Biochemist: The target is a cadherin domain of human Cadherin-23: SNASYEAAILENLALGTEIVRVQAYSIDNLNQITYRFNAYTSTQAKALFKIDAITGVITVQGLVDREKGDFYTLTVVADDGGPKVDSTVKVYITVLDENDNSPRF

The starting antibody Fv is: VH: QVQLQQWGAGLLKPSETLSLTCAVYGGSFSNVFLSWIRQPPGKGLEWIGEILNLRYINYNPSLKSRVTMSVDTSKNQFSLKVSSVTAADTAVYFCARRELGSGESEVWGKGTTVTVSS VL: QSVLTQPPSASGTPGQRVSISCSGSSSNIGSTVVWWYQQLPGTAPKLLIFFNDQRPSGVPDRFSGSKSGTSASLAISGLRSEDEADYYCAARDSRDGSHVFGTGTKVTVL

Predicted starting complex, target first:
């Protein structure tokens, strides 16, 4: 079974903000793992989110507006450079309302 | 690994304020949803509300006017208050904690039985 | 009244497959992911399935989840007496961010 990741972010999050980090392992290979979104990731999601090919860190690269979408699925491919088939994981992102619902302390 | 322990007054009179506390052992309050859920006798589960990262809070719309949730990070505790209780608030109340990130960690408290006398 | 509809009961004999449906709408199941919880008698709910079809560590692979459109399903293959419990689906409602639970299904092992 594949691992999955979850993130929850407020709308209008600043560009470059880290959302979640994906980490994959290769049992047969200690080479550097590279990360990318694949074709199952929507064009809208690719416009909003970026993954660092080396670190697996996903950041915001577009303005997140809950009225345009409140839930995204990213499909991340981890490539270890070996002869075996690359692995994939899903990242689920919920966009939360920025309204004044601040916790009380 | 992470454990929740909850407590609070179990018997209330109408119009009083319900106050429950949930302590978190072995886990942080960063990047987690902290939630309260209740279950009236013989009935299903009802979500009360959640807090994420001490910034985001959302309550069940039908309860929002009477509910307050709060966090005490110095004690690793979070709390629920329900004001102006009636017999309809009689239920077992559960706290729950769900980690974000790699995404499979969710734990629930054992529940606190609250009875509101009629 | 944001609820997900489940059959009130389901039953089977040991070894059988039991399926539990969970019917929602485009604003909840149709928009997001589904969780399933198992509640053994007298205990708190436990996470059984997350993200539609993923199992936490320790949940046997005879439990499986699926989602299609605005409905979800939990299947229990190889039914055992210890599976006798109440089962609840859950999802977030995209309109206001609230969580909704299913009405619950009591599974009986005959």
């Amino acid at each position: 079974s594949n691992a999955s990741y979850e993130a929850a972010i407020l709308e209008n999050l600043a560009l470059g903000t880290e959302i979640v980090r994906v980490q994959a392992y290769s049992i047969d290979n200690l080479n550097q793992i590279t990360y990318r979104f694949n074709a199952y990731t929507s064009t809208q999601a690719k416009a909003l989110f970026k993954i660092d090919a080396i670190t697996g860190v996903i950041t915001v690269q577009g303005l997140v507006d809950r009225e345009k979408g409140d839930f995204y699925t990213l499909t991340v491919v981890a490539d270890d450079g070996g002869p075996k088939v690359d692995s994939t994981v899903k990242v689920y992102i919920t966009v939360l309302d920025e309204n004044d619902n601040s916790p009380r302390f | 690994q992470v454990q929740l322990q909850q407590w609070g007054a179990g018997l209330l009179k109408p119009s009083e304020t319900l106050s429950l506390t949930c302590a978190v052992y072995g886990g942080s309050f960063s990047n987690v949803f902290l939630s309260w859920i209740r279950q009236p006798p013989g009935k299903g589960l009802e979500w009360i509300g959640e807090i994420l990262n001490l910034r985001y809070i959302n309550y069940n719309p039908s309860l929002k006017s009477r509910v307050t949730m709060s966090v005490d990070t110095s004690k690793n505790q979070f709390s629920l208050k329900v004001s102006s209780v009636t017999a309809a608030d009689t239920a077992v109340y559960f706290c729950a904690r769900r980690e974000l990130g790699s995404g499979e960690s969710e734990v629930w408290g054992k529940g606190t039985t609250v009875t509101v006398s009629s | 009244q944001s609820v997900l509809t489940q059959p009130p009961s389901a039953s089977g004999t040991p070894g059988q497959r039991v399926s539990i449906s969970c019917s929602g709408s485009s604003s909840n199941i149709g928009s997001t992911v589904v969780w399933w919880y198992q509640q053994l008698p007298g205990t708190a709910p436990k996470l059984l399935i997350f993200f539609n079809d993923q199992r936490p560590s320790g949940v046997p692979d005879r439990f499986s989840g699926s989602k299609s459109g605005t409905s979800a399903s939990l299947a229990i293959s190889g039914l055992r007496s210890e599976d006798e419990a109440d089962y609840y689906c859950a999802a977030r409602d995209s309109r206001d961010g609230s969580h909704v639970f299913g009405t619950g299904t009591k599974v009986t092992v005959l």

Structural biologist: All structures and mutation effects here are inferred from predictions, not measured.

Biochemist: Numbering each chain sequentially, with H: for heavy, L: for light and no prefix for the target, is binding lost with H:Ser102His?

Structural biologist: No, it's predicted to be preserved. In CDR-H3, histidine keeps serine's packing on target Tyr5 and also reaches Asn2, without evident benefit. The starting sequence remains our template, the design each mutation is made on.

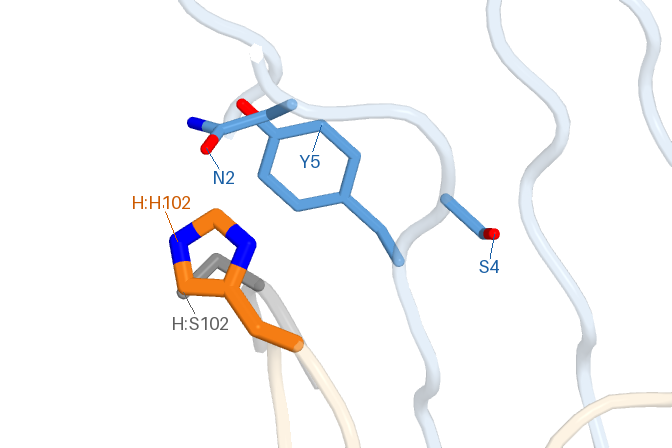
H:Ser102His, with the old side chain gray, the new one orange, and target Asn2, Ser4 and Tyr5 blue. Only one of the repeated predictions is pictured each time, with dashes for its possible hydrogen bonds; the text counts only contacts that most of the models share.

Biochemist: Rank H:Ser102Glu against the template: which binds more strongly?

Structural biologist: The template is predicted to, so it stays. Glutamate still rests on Tyr5, and H:Gly103 gains a backbone hydrogen bond with Ser4, while L:Phe51 loses Tyr5. These shifts don't clearly explain the decline.

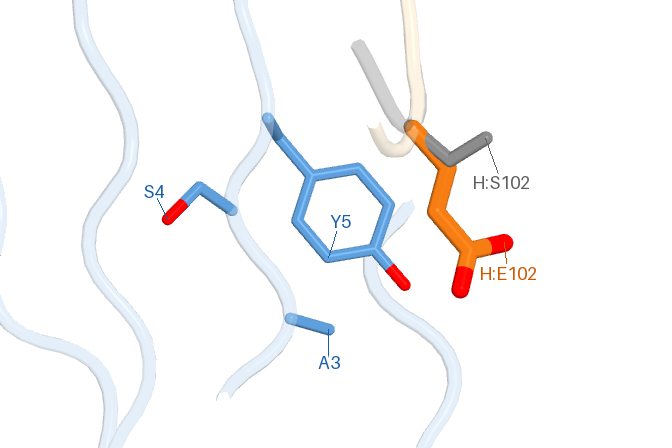
H:Ser102Glu with target Ala3, Ser4 and Tyr5.

Biochemist: Can you tell me whether H:Phe33Leu/H:Ile57Leu/L:Thr32Met/L:Ser94Asn improves or worsens binding?

Structural biologist: It greatly worsens predicted binding and is dropped. The original residues, in CDR-H1, H2, L1 and L3, touch Ala8, the Asn101–Pro103 stretch, Phe71 and Arg66, respectively. The variant can't be placed reliably on the target, and no single mutation can be blamed.

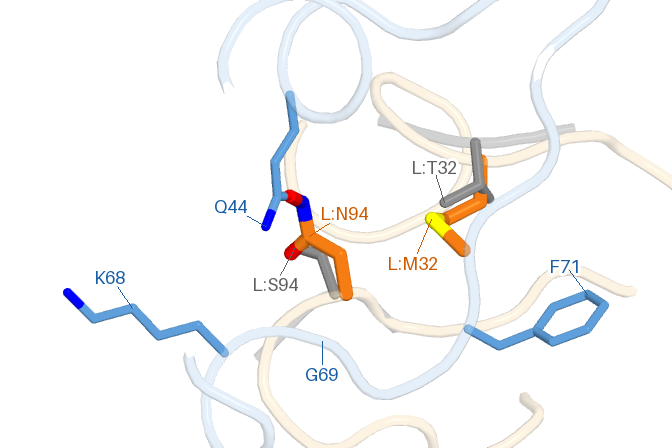
L:Ser94Asn and L:Thr32Met, with the old binder overlaid on the new pose, and target Gln44, Lys68, Gly69 and Phe71.

Biochemist: How does L:Phe51Asn affect the thermodynamic favourability of binding?

Structural biologist: It's predicted to fall sharply, so the template stands. This CDR-L2 phenylalanine covers Ser4, Tyr5, Glu6 and Tyr92. Asparagine hydrogen-bonds to Ser4 but packs only against Tyr92, and L:Thr32 and L:Ser94 lose Phe71 and Arg66. These target strands probably need a nonpolar cover.

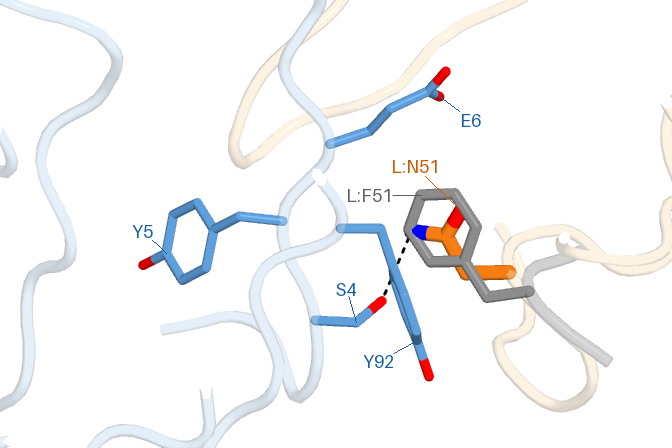
L:Phe51Asn with target Ser4, Tyr5, Glu6 and Tyr92.

Biochemist: Is binding lost with H:Arg55Leu/H:Ile57Asn/L:Arg92Leu/L:Asp93Glu?

Structural biologist: Yes, predicted binding declines steeply, and the design is set aside. The new CDR-H2 residues hydrogen-bond with Ser102 and Asn101, but in CDR-L3, L:Leu92 meets Phe71 where arginine met Thr94. H:Phe33 and H:Leu100 also leave Ala8. That lost packing may matter, though no mutation is isolated.

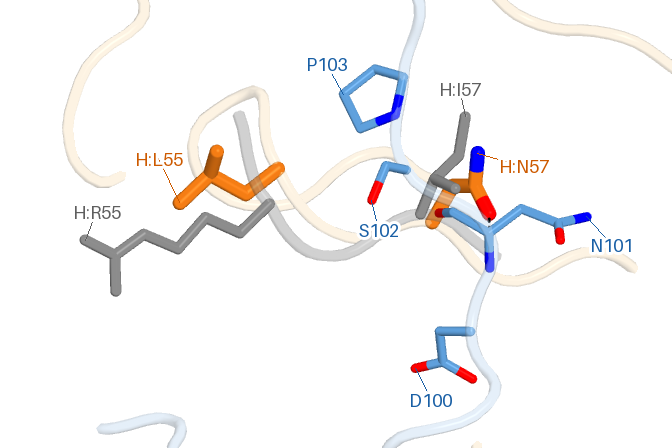
H:Ile57Asn and H:Arg55Leu with target Asp100 through Pro103.

Biochemist: Which binds more strongly, H:Leu52Phe/H:Ile57Arg/H:Ser102Glu/L:Gln54Asn or the template?

Structural biologist: The variant is predicted to be stronger and becomes the template. In CDR-H2, H:Phe52 spans Ala8 and Leu96, where leucine reached only Ala8, while H:Arg57 gives up isoleucine's packing. H:Glu102 hydrogen-bonds to Asn2, and L:Asn54 in CDR-L2 just grazes the target. Fuller hydrophobic coverage may help, but credit can't be assigned, and the glutamate alone was unfavourable.

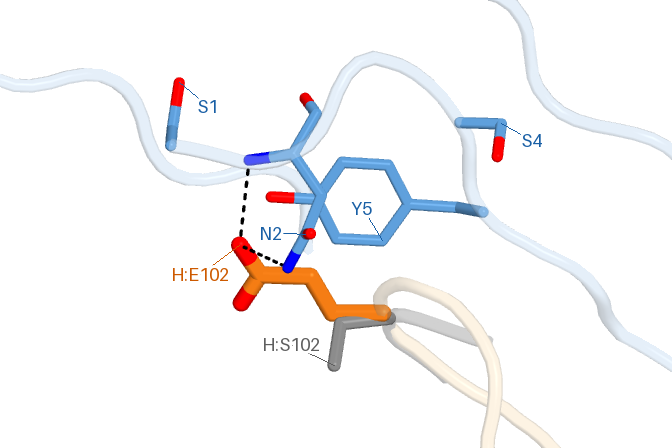
H:Ser102Glu with target Ser1, Asn2, Ser4 and Tyr5.

Biochemist: Does L:Phe51Leu improve or worsen binding?

Structural biologist: It slightly improves predicted binding and is carried forward. Leucine retains the packing on Ser4, Glu6 and Tyr92, and L:Asn54 now hydrogen-bonds to Ser4. Unlike asparagine at this position, leucine stays nonpolar, and its smaller size may let the loop settle closer.

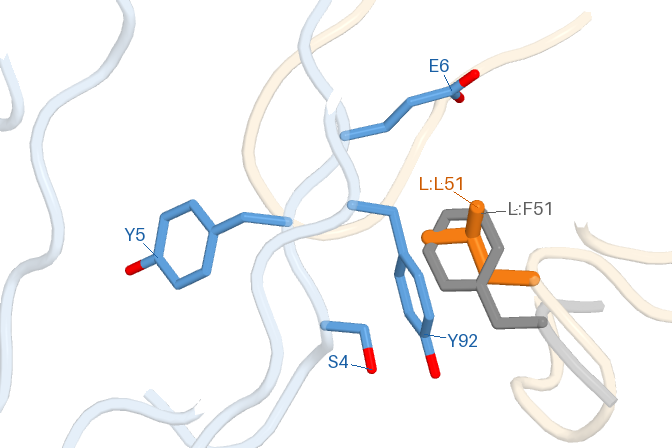
L:Phe51Leu with target Ser4, Tyr5, Glu6 and Tyr92.

Biochemist: How is the favourability of binding affected by H:Glu102Tyr?

Structural biologist: It's about the same as modelled, so glutamate stays. Tyrosine trades a hydrogen bond to Ser1 for packing on Ala3, and touches Tyr5 like every residue tried here.

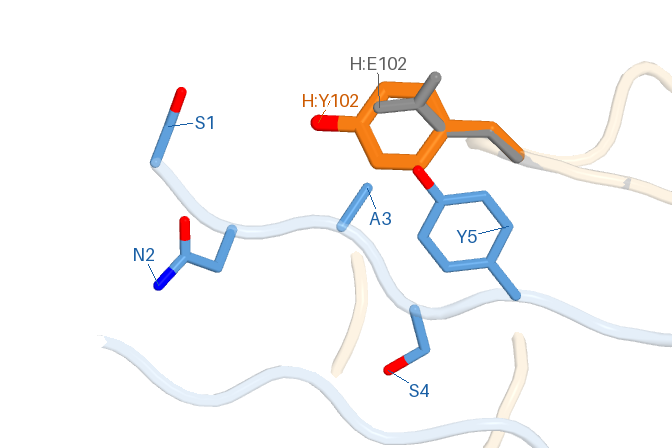
H:Glu102Tyr with target Ser1 through Tyr5.

Biochemist: Is binding lost with H:Arg57Thr/H:Glu104Asp/L:Thr32Ser/L:Val33Leu?

Structural biologist: No, it's expected to hold, and the template is unchanged. H:Thr57 gains a hydrogen bond to the Asn101 backbone, but H:Asp104 in CDR-H3 brings negative charge near Glu6. In CDR-L1, L:Ser32 loosens from Phe71, while L:Leu33 keeps valine's contacts with Phe71 and Tyr92. Gains and losses may cancel.

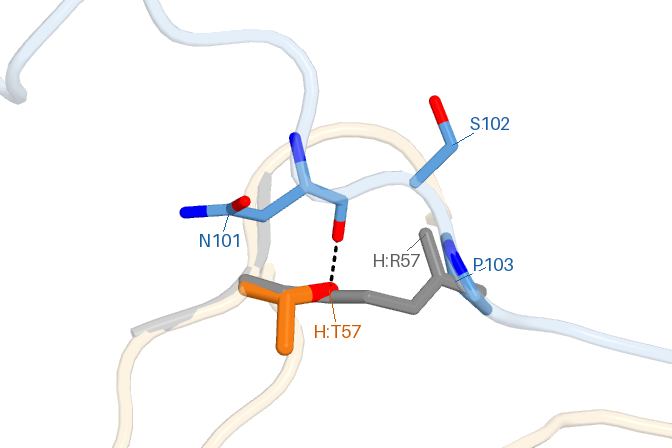
H:Arg57Thr with target Asn101, Ser102 and Pro103.

Biochemist: Rank L:Thr32Ser alone against the template: which is stronger?

Structural biologist: Neither; they're equivalent in the prediction, and threonine stays. Without the methyl group, serine only brushes Phe71, suggesting that this small contact contributes little.

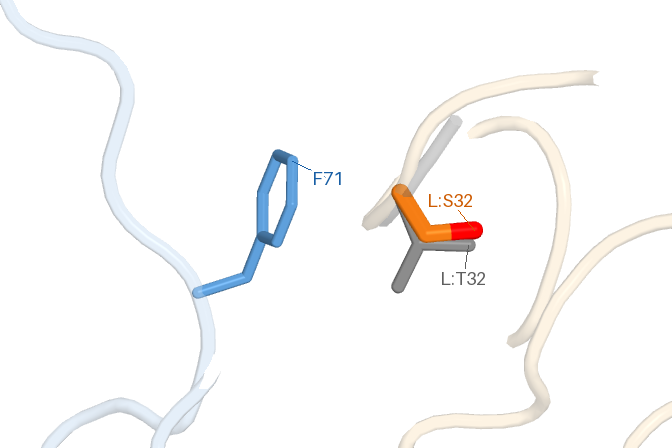
L:Thr32Ser with target Phe71.

Biochemist: Can you tell me whether H:Arg57Ile improves or worsens binding?

Structural biologist: Neither; the reversion is modelled as neutral and isn't kept. Arginine skims the target loop at Asn99 and Asn101, and isoleucine skims Asn99, so arginine probably didn't drive the earlier gain.

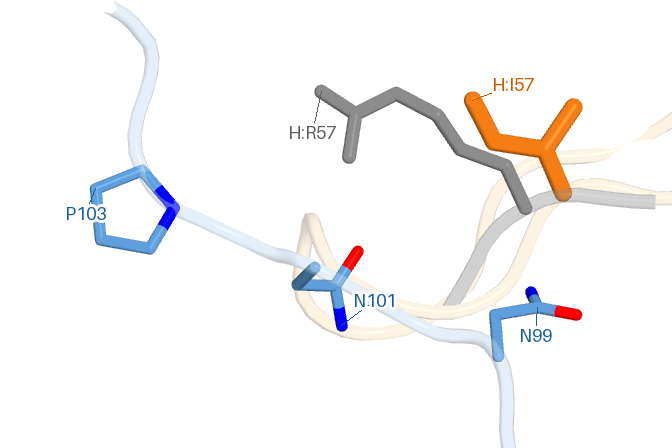
H:Arg57Ile with target Asn99, Asn101 and Pro103.

Biochemist: What does H:Arg57Thr alone do to the favourability of binding?

Structural biologist: It's essentially unaffected in the prediction, so arginine remains. Threonine hardly reaches Asn99 and Asp100, and its earlier hydrogen bond to Asn101 doesn't recur. Charged, nonpolar and polar side chains all seem acceptable here.

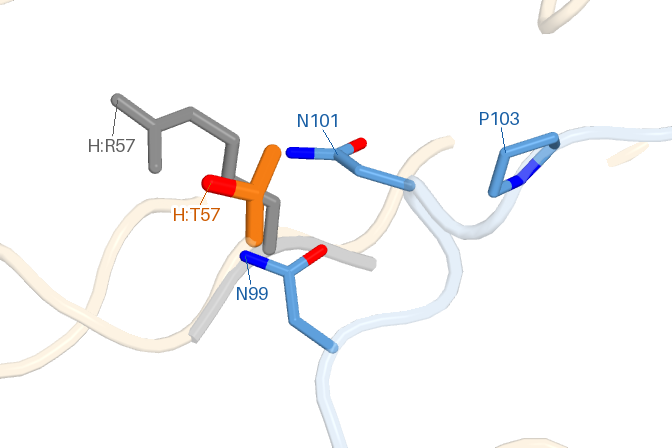
H:Arg57Thr with target Asn99, Asn101 and Pro103.

Biochemist: Is binding lost with L:Ser94Tyr?

Structural biologist: Predicted binding declines slightly, so serine stays in CDR-L3. Tyrosine keeps the backbone hydrogen bond to Arg66 and leans on Asp70, while L:Asn54 loses its bond to the Ser4 backbone. A bulky ring may suit this charged spot less well.

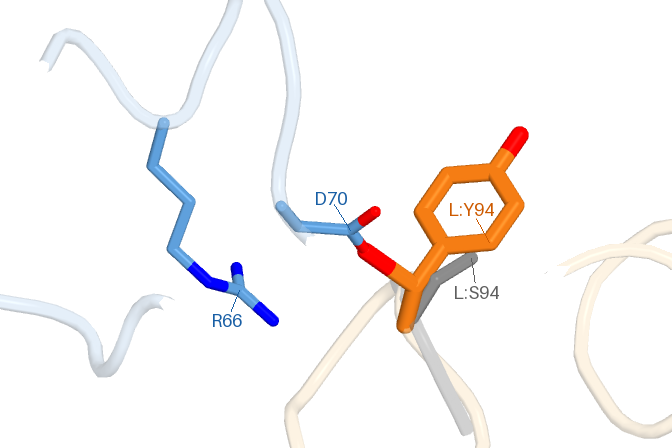
L:Ser94Tyr with target Arg66 and Asp70.

Biochemist: How does H:Phe52Tyr/H:Gly103Ser/H:Ser105Lys/L:Thr32Ser rank against the template?

Structural biologist: Their predicted binding is similar, and the template holds. H:Tyr52 keeps Ala8 and Leu96 and adds a hydrogen bond to the Ala8 backbone. In CDR-H3, H:Ser103 loses glycine's backbone bond with Ser4, and position H:105 still makes no lasting contact. L:Ser32 again slackens on Phe71.

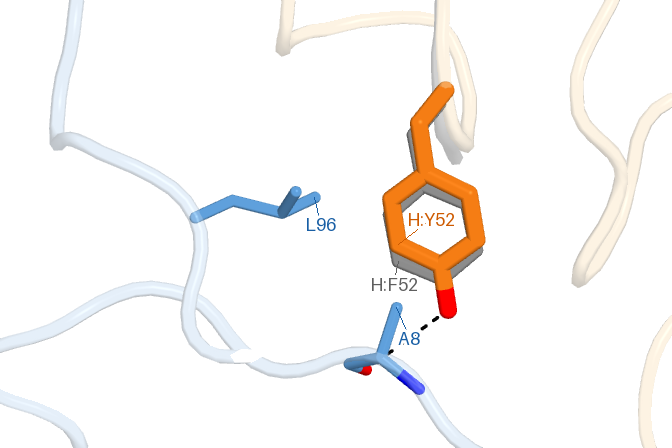
H:Phe52Tyr with target Ala8 and Leu96.

Biochemist: Does H:Phe33Tyr improve or worsen binding?

Structural biologist: Neither; it's predicted to be neutral, so phenylalanine stays. The CDR-H1 ring keeps Ala8 but loses Leu96, while H:Arg57 and H:Asn58 gain hydrogen bonds to Asn101. The hydroxyl seems to offer no net advantage.

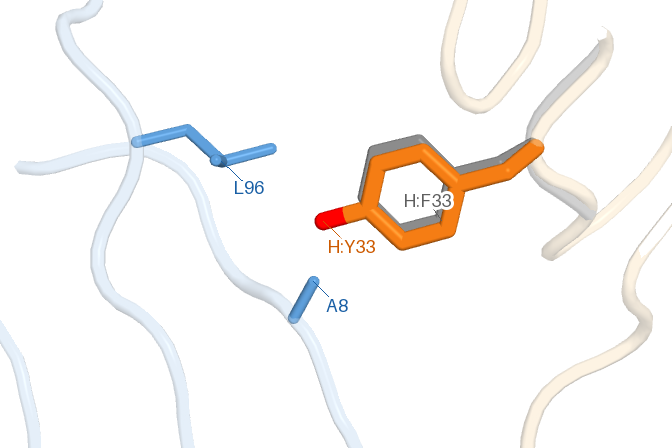
H:Phe33Tyr with target Ala8 and Leu96.

Biochemist: How is the thermodynamic favourability of binding affected by L:Thr32His?

Structural biologist: It goes up in the prediction, and this becomes the template. Histidine keeps the Phe71 packing and adds a hydrogen bond to Asp70. L:Ser94 also bonds to Asp70, and L:Trp35 meets Glu6. A longer hydrogen-bond donor probably reaches a carboxylate that threonine and serine don't.

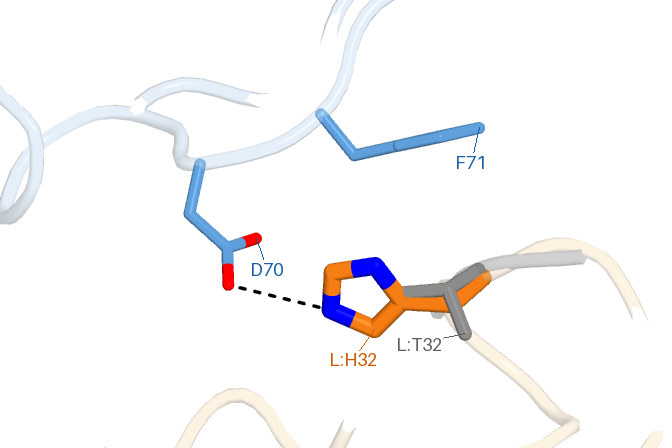
L:Thr32His with target Asp70 and Phe71.

Biochemist: Is binding lost with H:Arg55His/H:Tyr56Met/L:His32Lys/L:Asn52Leu?

Structural biologist: No, predicted binding is preserved, and the template stays. L:Lys32 keeps Phe71 and forms a salt bridge with Asp70, plausibly standing in for histidine. In CDR-H2, H:Met56 retains Leu10 and Leu96 but loses tyrosine's reach to Asp97 and Asn99. H:His55, and L:Leu52 in CDR-L2, remain peripheral.

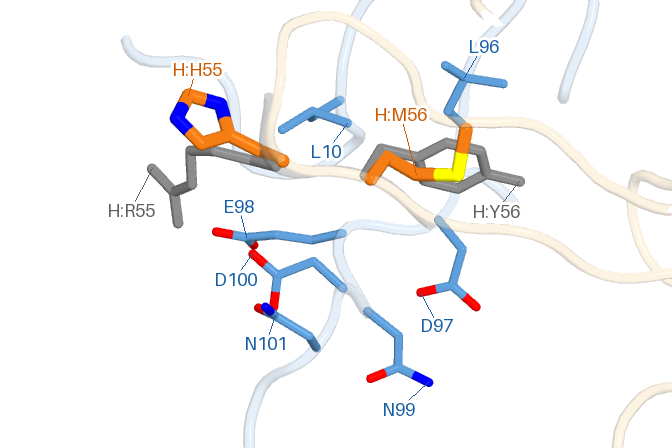
H:Tyr56Met and H:Arg55His with target Leu10 and Leu96 through Asn101.

Biochemist: Which design is best overall?

Structural biologist: The one carrying H:Leu52Phe/H:Ile57Arg/H:Ser102Glu/L:Thr32His/L:Phe51Leu/L:Gln54Asn, which has a confidently modelled interface and is predicted to bind far better than the start. Its sequence is: VH: QVQLQQWGAGLLKPSETLSLTCAVYGGSFSNVFLSWIRQPPGKGLEWIGEIFNLRYRNYNPSLKSRVTMSVDTSKNQFSLKVSSVTAADTAVYFCARRELGEGESEVWGKGTTVTVSS VL: QSVLTQPPSASGTPGQRVSISCSGSSSNIGSHVVWWYQQLPGTAPKLLIFLNDNRPSGVPDRFSGSKSGTSASLAISGLRSEDEADYYCAARDSRDGSHVFGTGTKVTVL

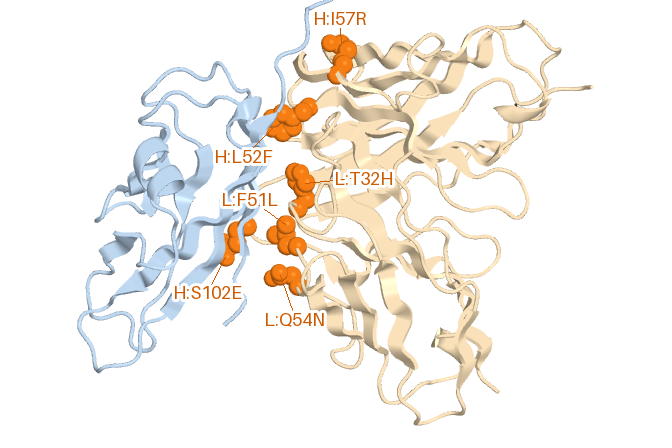
The final complex, with the target pale blue, the binder pale orange, and side chains that differ from the start as orange spheres.

Biochemist: What does this target want from a binder?

Structural biologist: The predictions favour nonpolar cover on its strands. Aromatics at H:33 and H:52 lie over Ala8 and Leu96, H:Tyr56 over Leu10 and Leu96, and L:Val33 over Phe71 and Tyr92. L:51 needs a hydrophobic side chain, with leucine slightly ahead of phenylalanine. Glu6 is held by a salt bridge from H:Arg98, packing from H:Leu100 and a backbone bond from H:Gly101, though these positions are untested.

Around that core, the predictions favour a donor at L:32 long enough to reach Asp70, such as histidine, with serine at L:94 beside Arg66 and asparagine at L:54 bonding to Ser4. H:57 is tolerant, and H:102 depends on context. They argue against a small polar residue at L:51, against combinations that uncover Ala8 and, more mildly, against bulk at L:94. Extra hydrogen bonds to the loop around Asn101 bring no evident predicted gain.